A binder for this site faces a problem of mixed chemistry: it must accommodate arginines and aspartates while covering the nonpolar patches between them. The target is a helix-turn-helix domain-containing protein from Burkholderia. All structures and outcomes here come from modelling, and experiments might tell a different story.

Target sequence: LAAPSAFGAAEGARGSPEAGRLDRVLALIDTQFARPLQLAALARAAGLSERSLTRQFTRHLGESVGRYITRVRIGHACRLLTDTRMPVSVIAERSGFPNAANFNRQFKAARALTPLAYRQQFAGAGRAEREREAAPALEERSPSLAARPPQSTKTRQTRPTARSRQGK

Starting binder, an 86-residue minibinder: MSYSNLIQKLKEIFDFPDDEMLKMLKKFLKKAKDNPELYKFLKNAYNILKKFYKKYKKKGNFYKIKRFKKKMAKFIQKILIKLAKQ

Folding the sequences together gives this model.
């Protein structure tokens, strides 16, 4: 197999000042993706206007801030789906999605599988696959979790409350 | 685990926050032990990524970490796709 040593030797054209300003934004997203993240707070962390952050983030990261955050949240949800038996609705909430319906849609768009199907295919690798072969009745259970909204969906994505502060 | 499942899982692992991504990749190495060549390849990739992450996290160069993650993820996926076609 090819060795990945080339990545260690020549990686990383050294940055534009714009890329350096984005470091704080990326750190905030990595540590706080599961909480509401407001564009204004991210822009403030970069020392930029919201318009400039949006433009520079897309230029340097190749996608919008919002899409990037969704991708990180989906990755976190995938970890919870494979490493825990946590109900899907709870995973949605803990990954920062406003509700289970939004989570299911975004997850299927990102992974081409429902969250439950993803879990069935990837949880516990060989053990989960053996269990599925031996016990085919894995038709979604936990309607009680779906009956409770995993989080309040009020104003999470559009406007901060008057005293809203970006936690870390 | 089939190569198809491996490829999809690795694509998603690289979307994790950086420290979670490294933890998941390390766990994944343990599951690849049945294929020594794949294990060696993934272990080398993991070690390079971890060293790069530690170095540039100390420097606060998170953008450089994200670029490197994307390039490494694409490289690994290309290799695994080739292996899946064998």
């Amino acid at each position: 197999l090819a060795a990945p040593s080339a990545f260690g030797a020549a990686e990383g054209a050294r940055g534009s000042p714009e890329a350096g300003r984005l470091d704080r934004v990326l750190a905030l997203i990595d540590t706080q993706f599961a909480r509401p993240l407001q564009l204004a707070a991210l822009a403030r962390a970069a020392g930029l206007s919201e318009r400039s952050l949006t433009r520079q983030f897309t230029r340097h990261l190749g996608e919008s801030v919002g899409r990037y955050i969704t991708r990180v949240r989906i990755g976190h949800a995938c970890r919870l789906l494979t490493d825990t038996r946590m109900p899907v609705s709870v995973i949605a909430e803990r990954s920062g999605f406003p509700n289970a319906a939004n989570f299911n849609r975004q997850f299927k768009a990102a992974r081409a599988l429902t969250p439950l199907a993803y879990r069935q295919q990837f949880a516990g690798a060989g053990r989960a696959e053996r269990e599925r072969e031996a016990a085919p009745a894995l038709e979604e259970r936990s309607p009680s979790l779906a009956a409770r909204p995993p989080q309040s969906t009020k104003t999470r994505q559009t406007r901060p409350t008057a005293r809203s502060r970006q936690g870390k | 685990m089939s190569y198809s499942n491996l490829i999809q899982k690795l694509k998603e692992i690289f979307d994790f926050p950086d420290d979670e991504m490294l933890k998941m990749l390390k766990k994944f190495l343990k599951k690849a032990k049945d294929n020594p060549e794949l294990y060696k390849f993934l272990k080398n990739a993991y070690n390079i990524l971890k060293k790069f992450y530690k170095k540039y996290k100390k420097k606060g160069n998170f953008y450089k970490i994200k670029r490197f993650k994307k390039k490494m993820a694409k490289f690994i996926q290309k290799i695994l796709i080739k292996l899946a076609k064998q």

The binder's first two helices and their connecting loop meet the target around Arg71, Arg79 and Arg111. Its fourth helix reaches target Phe7, Asp23 and Leu26. Each variant is compared with the reference, the best design so far, which is initially the starting binder.

## Variant 1: Ile79Trp

Ile79Trp is predicted to be neutral. Binder Ile79, in helix 4, has no stable contact with the target, so there is little to lose. The tryptophan variant cannot be placed reliably, which leaves its contacts unknown and the result uncertain. The reference stands.

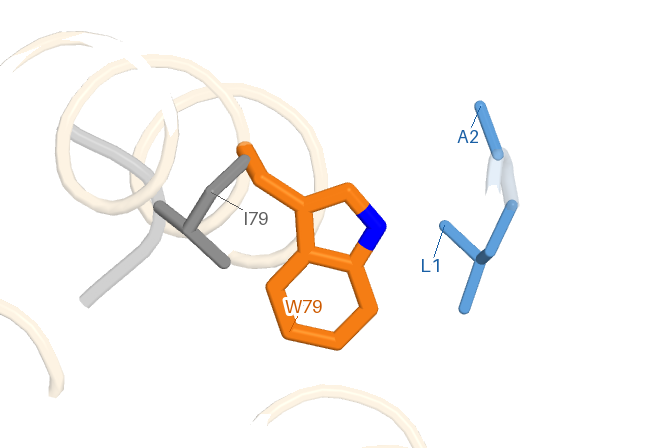
Ile79Trp with target Leu1 and Ala2, showing the old side chain in gray, the new one in orange and the target's residues in blue. The close-ups each come from a single predicted structure, whose polar contacts are dashed; some don't hold up in repeat predictions, and the text doesn't count them.

## Variant 2: Gln8Glu

With Gln8Glu, predicted affinity rises. In binder helix 1, Gln8 grazes target Arg111 and Phe122, whereas glutamate makes no lasting contact. The pose shifts: binder Glu20 now meets target His76, and binder Met24 and Phe28 meet target Phe122, while binder Glu12 loses its salt bridge to target Arg111, among other losses. The benefit may be indirect, perhaps from extra negative charge near an arginine-rich surface. This variant becomes the reference.

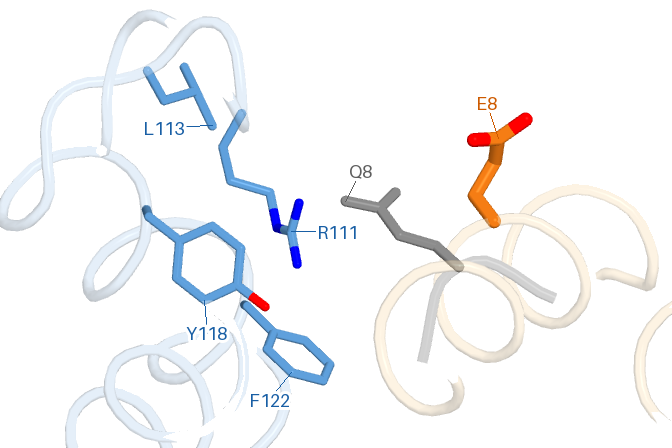
Gln8Glu with target Arg111, Leu113, Tyr118 and Phe122.

## Variant 3: Phe62Met

Phe62Met is computed to be strongly unfavorable. Binder Phe62, in helix 4, rests against target Leu26 and Ala27 and hydrogen-bonds through the backbone to target Asp23. With methionine, no dependable pose emerges. The rigid ring may help seat this reference, but there are no new contacts to test that idea. The mutation is dropped.

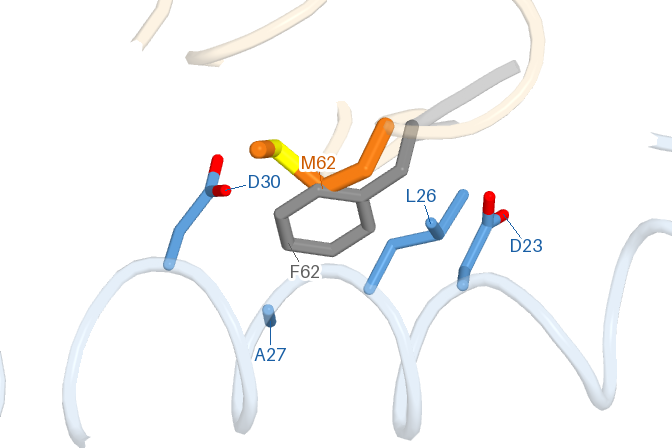
Phe62Met with target Asp23, Leu26, Ala27 and Asp30.

## Variant 4: Phe16Met

Phe16Met is expected to give a much stronger binder. In the loop between binder helices 1 and 2, Phe16 lies against target Gly75, Cys78 and Arg79; methionine keeps Gly75 and Arg79. Elsewhere, binder Phe52 and Phe68 gain target Glu11, while contacts with target Phe122 and Leu26 are shed. A slim, flexible chain probably fits against the target helix more easily than a ring. Met16 enters the reference.

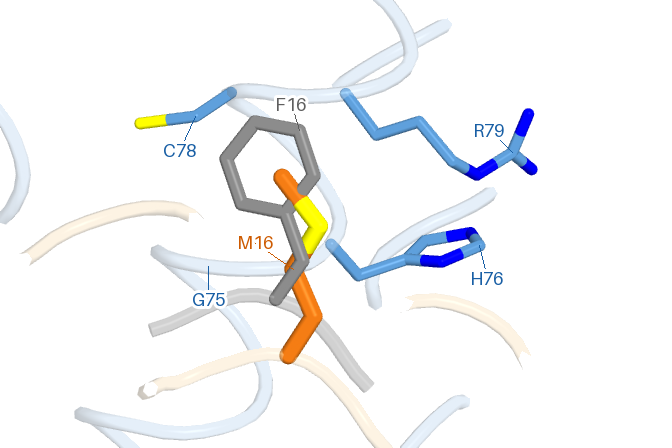
Phe16Met with target Gly75, His76, Cys78 and Arg79.

## Variant 5: Ile79Tyr

Ile79Tyr leaves predicted affinity essentially unchanged. Binder Ile79 now brushes target Leu1, and tyrosine finds no steady partner. Binder Lys70 gains a hydrogen bond to the backbone of target Leu61, while binder Phe41 leaves target Leu1. As with tryptophan, added bulk seems to offer nothing at this peripheral position, and Ile79 stays.

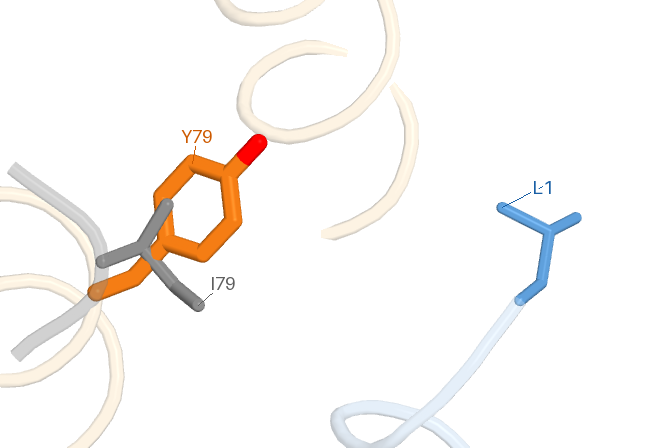
Ile79Tyr with target Leu1.

## Variant 6: Lys9Leu, Asn61Leu, Phe75Asp

Together, Lys9Leu, Asn61Leu and Phe75Asp are predicted to be deleterious. In binder helix 1, Leu9 still touches target Phe122 but cannot make the lysine's hydrogen bond to target Thr82. Binder loop position 61 only skims target Asp23 either way. In helix 4, Phe75 covers target Pro4 and Phe7, whereas aspartate hardly reaches Phe7. Putting a charge beside that nonpolar patch is plausibly costly, but the effects cannot be separated. None is kept.

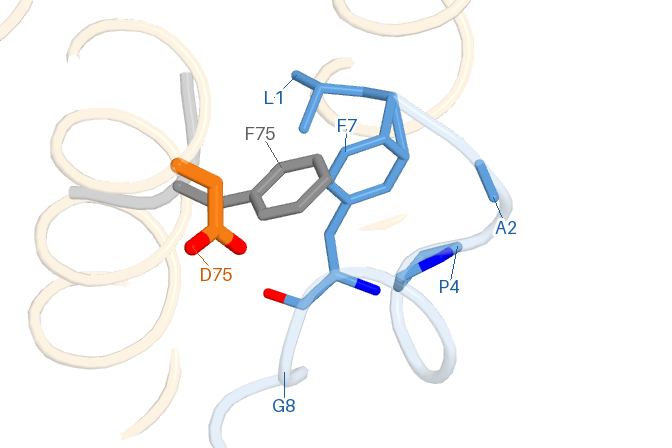
Phe75Asp with target Leu1, Ala2, Pro4, Phe7 and Gly8.

## Variant 7: Asp15Thr

Predicted affinity falls with Asp15Thr. At the end of binder helix 1, Asp15 forms salt bridges with target Arg71 and Arg111. Threonine still lies against Arg71 and hydrogen-bonds to Arg111, but an uncharged hydroxyl is probably a poor substitute for a carboxylate between positive charges. The reference retains Asp15.

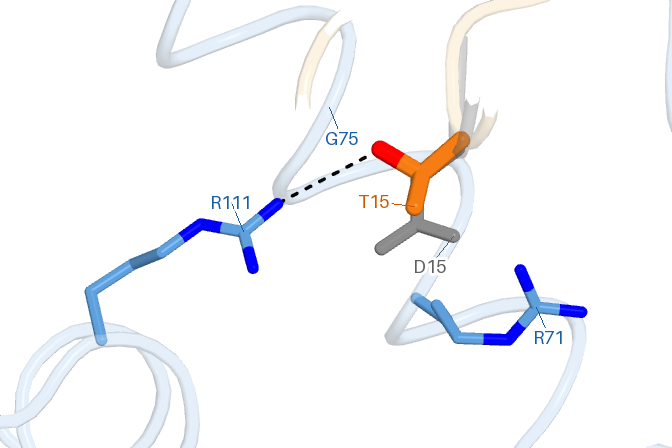
Asp15Thr with target Arg71, Gly75 and Arg111.

## Variant 8: Asp19Leu, Met24Thr, Lys66Ala

The modelled interface improves greatly with Asp19Leu, Met24Thr and Lys66Ala. In binder helix 2, position 19 has no persistent contact before or after, and Thr24 only grazes target Arg79, against which methionine packs. In helix 4, Ala66 gives up the lysine's salt bridge to target Asp30 and its packing against target Leu26.

Meanwhile, binder Asp18 settles against target Asp30, and binder Phe62 regains target Leu26. Smaller side chains may let the surfaces seat better, but the contacts do not clearly explain the gain, and no single mutation can claim it. All three are carried forward.

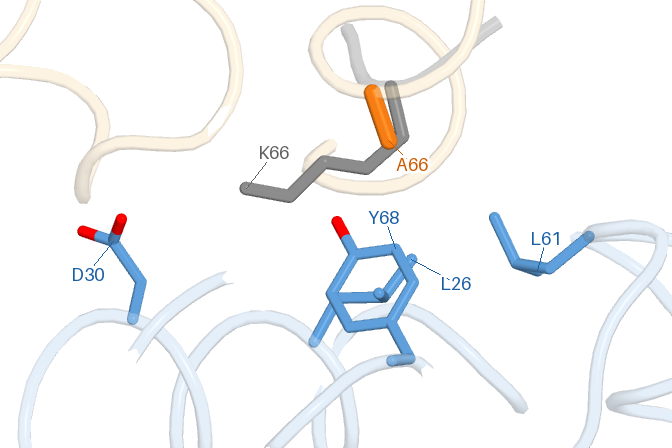
Lys66Ala with target Leu26, Asp30, Leu61 and Tyr68.

## Variant 9: Pro17Leu

Pro17Leu is expected to make a far weaker binder. Pro17, in the binder loop beside Met16, nestles against target Phe33 and Val72; the leucine variant has no trustworthy pose. Both residues are nonpolar, but proline also restrains the backbone, so loop shape is a likely factor. Proline remains.

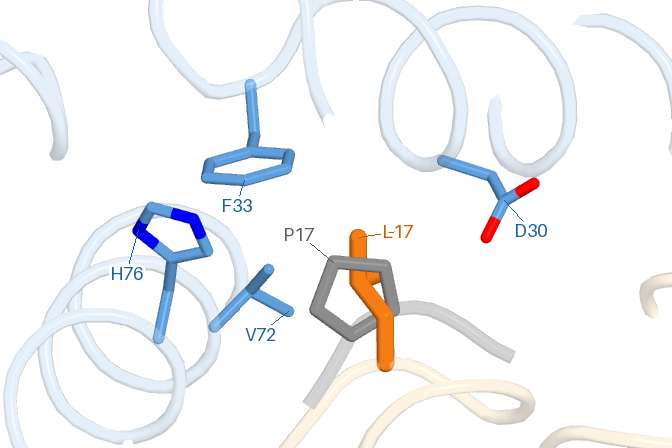
Pro17Leu with target Asp30, Phe33, Val72 and His76.

## Variant 10: Phe62Met

On the current reference, Phe62Met is computed to be neutral. Methionine reproduces the ring's packing against target Asp23, Leu26 and Ala27 and keeps the backbone hydrogen bond to Asp23; binder Glu37 also picks up target Leu1. The contrast with variant 3 suggests that tolerance depends on the rest of the binder, which has since changed at positions 16, 19, 24 and 66. The reference keeps Phe62.

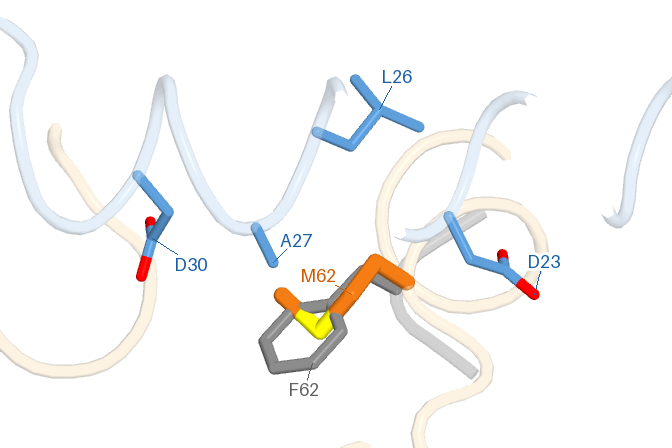
Phe62Met with target Asp23, Leu26, Ala27 and Asp30.

## Variant 11: Lys30Tyr

Lys30Tyr makes little difference to predicted affinity. Binder Lys30, in helix 2, forms a salt bridge with target Glu133, and tyrosine replaces it with no stable contact. Ion pairs at an interface's edge often contribute little because water competes for both charges, which may apply here. The reference is unchanged.

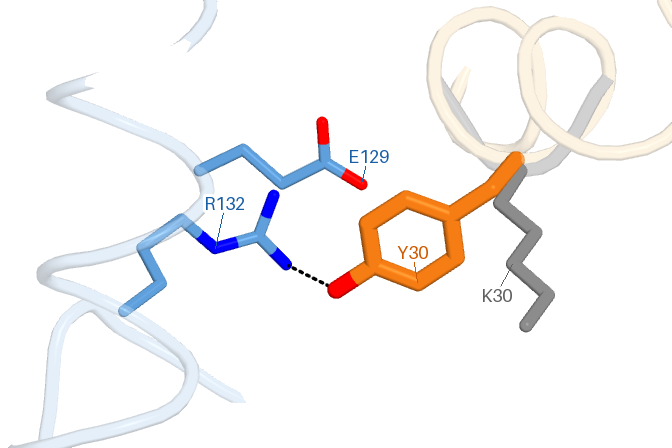
Lys30Tyr with target Glu129 and Arg132, the old binder laid onto the new pose.

## Variant 12: Lys9Val, Asp15Trp, Glu20Trp

The modelled interface deteriorates sharply with Lys9Val, Asp15Trp and Glu20Trp. In the reference, binder Lys9 hydrogen-bonds to target Tyr118, and binder Asp15 pairs with target Arg71 and Arg111. Binder Glu20, in helix 2, hydrogen-bonds to target His76 and pairs with target Arg79. The variant cannot be positioned with confidence. Replacing acids with bulky rings on this basic surface is a likely cause, though each mutation's share is unknown. The set is discarded.

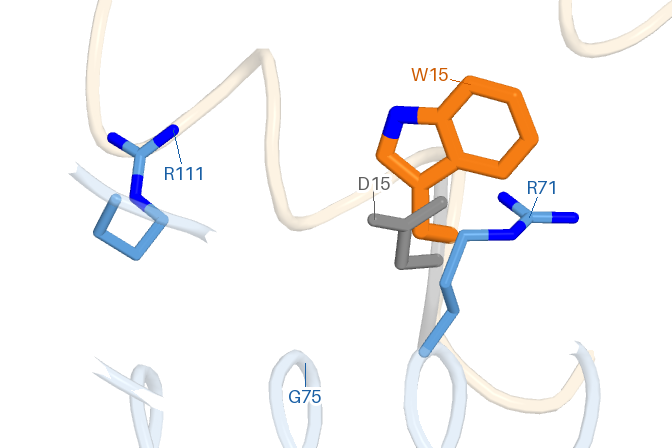
Asp15Trp with target Arg71, Gly75 and Arg111.

## Variant 13: Met16Tyr

Met16Tyr is predicted to be highly deleterious. Tyrosine touches target Gly75 and Arg79, just as methionine does. Binder Glu12 loses target Cys78, while new contacts appear elsewhere, including binder Pro17 with target His76. These changes hardly explain so large an effect. Still, both phenylalanine and tyrosine fare much worse than methionine, suggesting that this loop position is ill suited to a rigid ring. Met16 is retained.

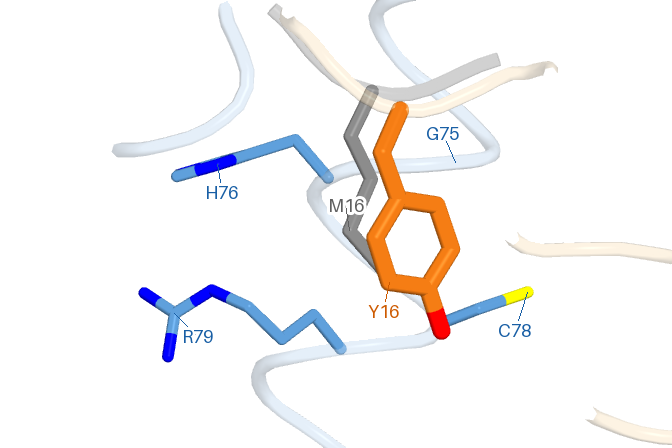
Met16Tyr with target Gly75, His76, Cys78 and Arg79.

## Variant 14: Glu12Arg, Phe41Met, Phe62Ile

Combining Glu12Arg, Phe41Met and Phe62Ile lowers predicted affinity steeply. Binder Glu12, in helix 1, lies against target Cys78, pairs with target Arg111 and hydrogen-bonds to target Tyr118. Binder Phe41, in helix 3, touches target Leu1, and binder Phe62 covers target Asp23, Leu26 and Ala27. The variant yields no reliable pose. Arginine at position 12 could repel target Arg111, but that effect is not isolated. The reference holds.

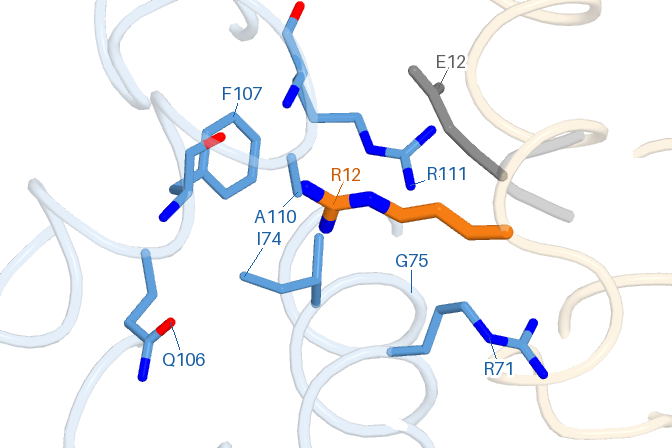
Glu12Arg with target Arg71, Ile74, Gly75, Gln106, Phe107, Ala110 and Arg111, the variant laid onto the earlier design's pose.

## Variant 15: Asp15Glu

Asp15Glu is computed to be unfavorable. Glutamate preserves the salt bridges to target Arg71 and Arg111, yet other contacts rearrange: binder Tyr63 loses target Leu61, for example, and binder Phe62 gains target Asp30. The extra methylene may alter the spacing or cost more flexibility on binding. Read with the threonine result, this suggests that both charge and length matter. Asp15 stays.

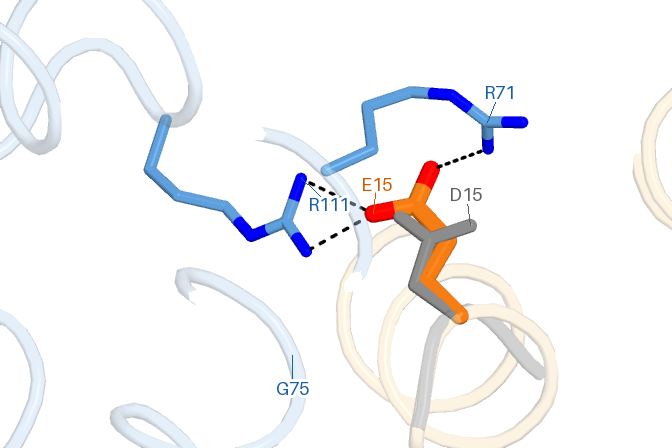
Asp15Glu with target Arg71, Gly75 and Arg111.

## Variant 16: Phe62Ile

Phe62Ile alone is expected to weaken binding severely. The binder's ring sits against target Asp23, Leu26 and Ala27, and with isoleucine the pose becomes uncertain. Since this same reference tolerates methionine, isoleucine's shorter, beta-branched shape may be the difficulty. This mutation could also account for variant 14 by itself, so that result says little about positions 12 and 41. It is not adopted.

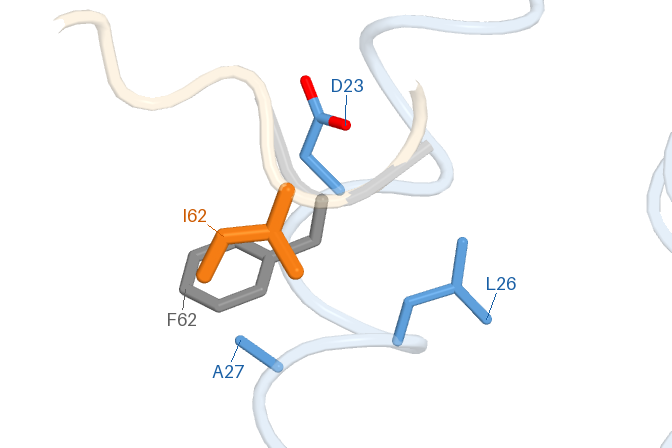
Phe62Ile with target Asp23, Leu26 and Ala27, the variant laid onto the earlier design's pose.

## Variant 17: Phe68Gln, Lys71Arg, Ile79Leu

Phe68Gln, Lys71Arg and Ile79Leu, all in binder helix 4, together give a weaker predicted binder. Binder Phe68 and Lys71 both lean on target Phe7; glutamine only brushes it, and arginine has no steady contact. Position 79 grazes target Leu1 either way. Uncovering Phe7 may outweigh the contacts gained near target Asp23, Asp30 and His60, although no mutation is tested alone. These mutations are left out.

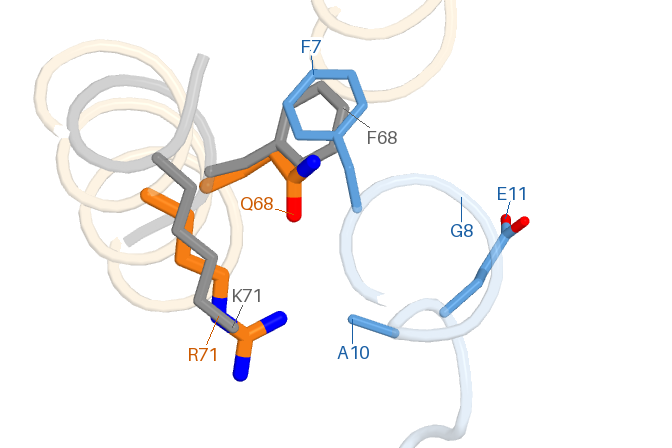
Phe68Gln and Lys71Arg with target Phe7, Gly8, Ala10 and Glu11.

## What the predictions favor

The best design is variant 8, which carries Gln8Glu, Phe16Met, Asp19Leu, Met24Thr and Lys66Ala. It is predicted to bind far better than the starting binder, with a confidently modelled interface.

Final sequence: MSYSNLIEKLKEIFDMPDLEMLKTLKKFLKKAKDNPELYKFLKNAYNILKKFYKKYKKKGNFYKIARFKKKMAKFIQKILIKLAKQ

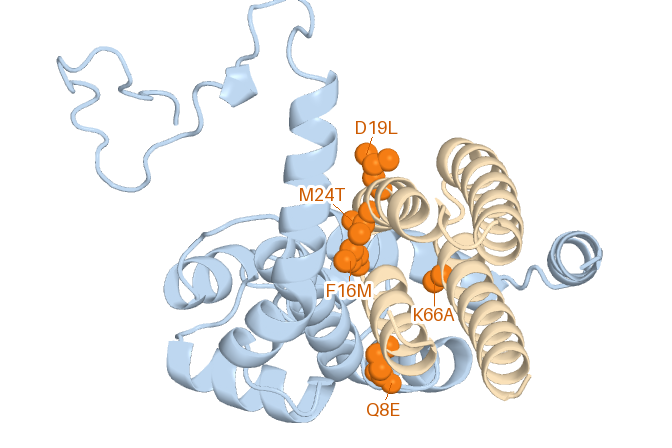
The whole final complex, with the target in pale blue, the binder in pale orange and the side chains that differ from the start as orange spheres.

The predictions favor acids facing the target's arginines. The clearest case is binder Asp15, whose short carboxylate pairs with target Arg71 and Arg111. Binder Glu12 and Glu20 pair with target Arg111 and Arg79, respectively, though neither is tested alone. In the binder loop, flexible Met16 suits target Gly75 and Arg79, and Pro17 suits target Phe33 and Val72.

At binder position 62, phenylalanine is the safer cover for target Leu26 and Ala27, with methionine tolerated only in the later reference. Grouped mutations also suggest keeping binder Phe68, Lys71 and Phe75 against target Phe7. Binder positions 30 and 79 appear to matter little.

The changes to avoid, on these predictions, are an uncharged or longer side chain at binder position 15, an aromatic ring at 16, leucine in place of Pro17, isoleucine at 62, and polar replacements for the rings that cover target Phe7.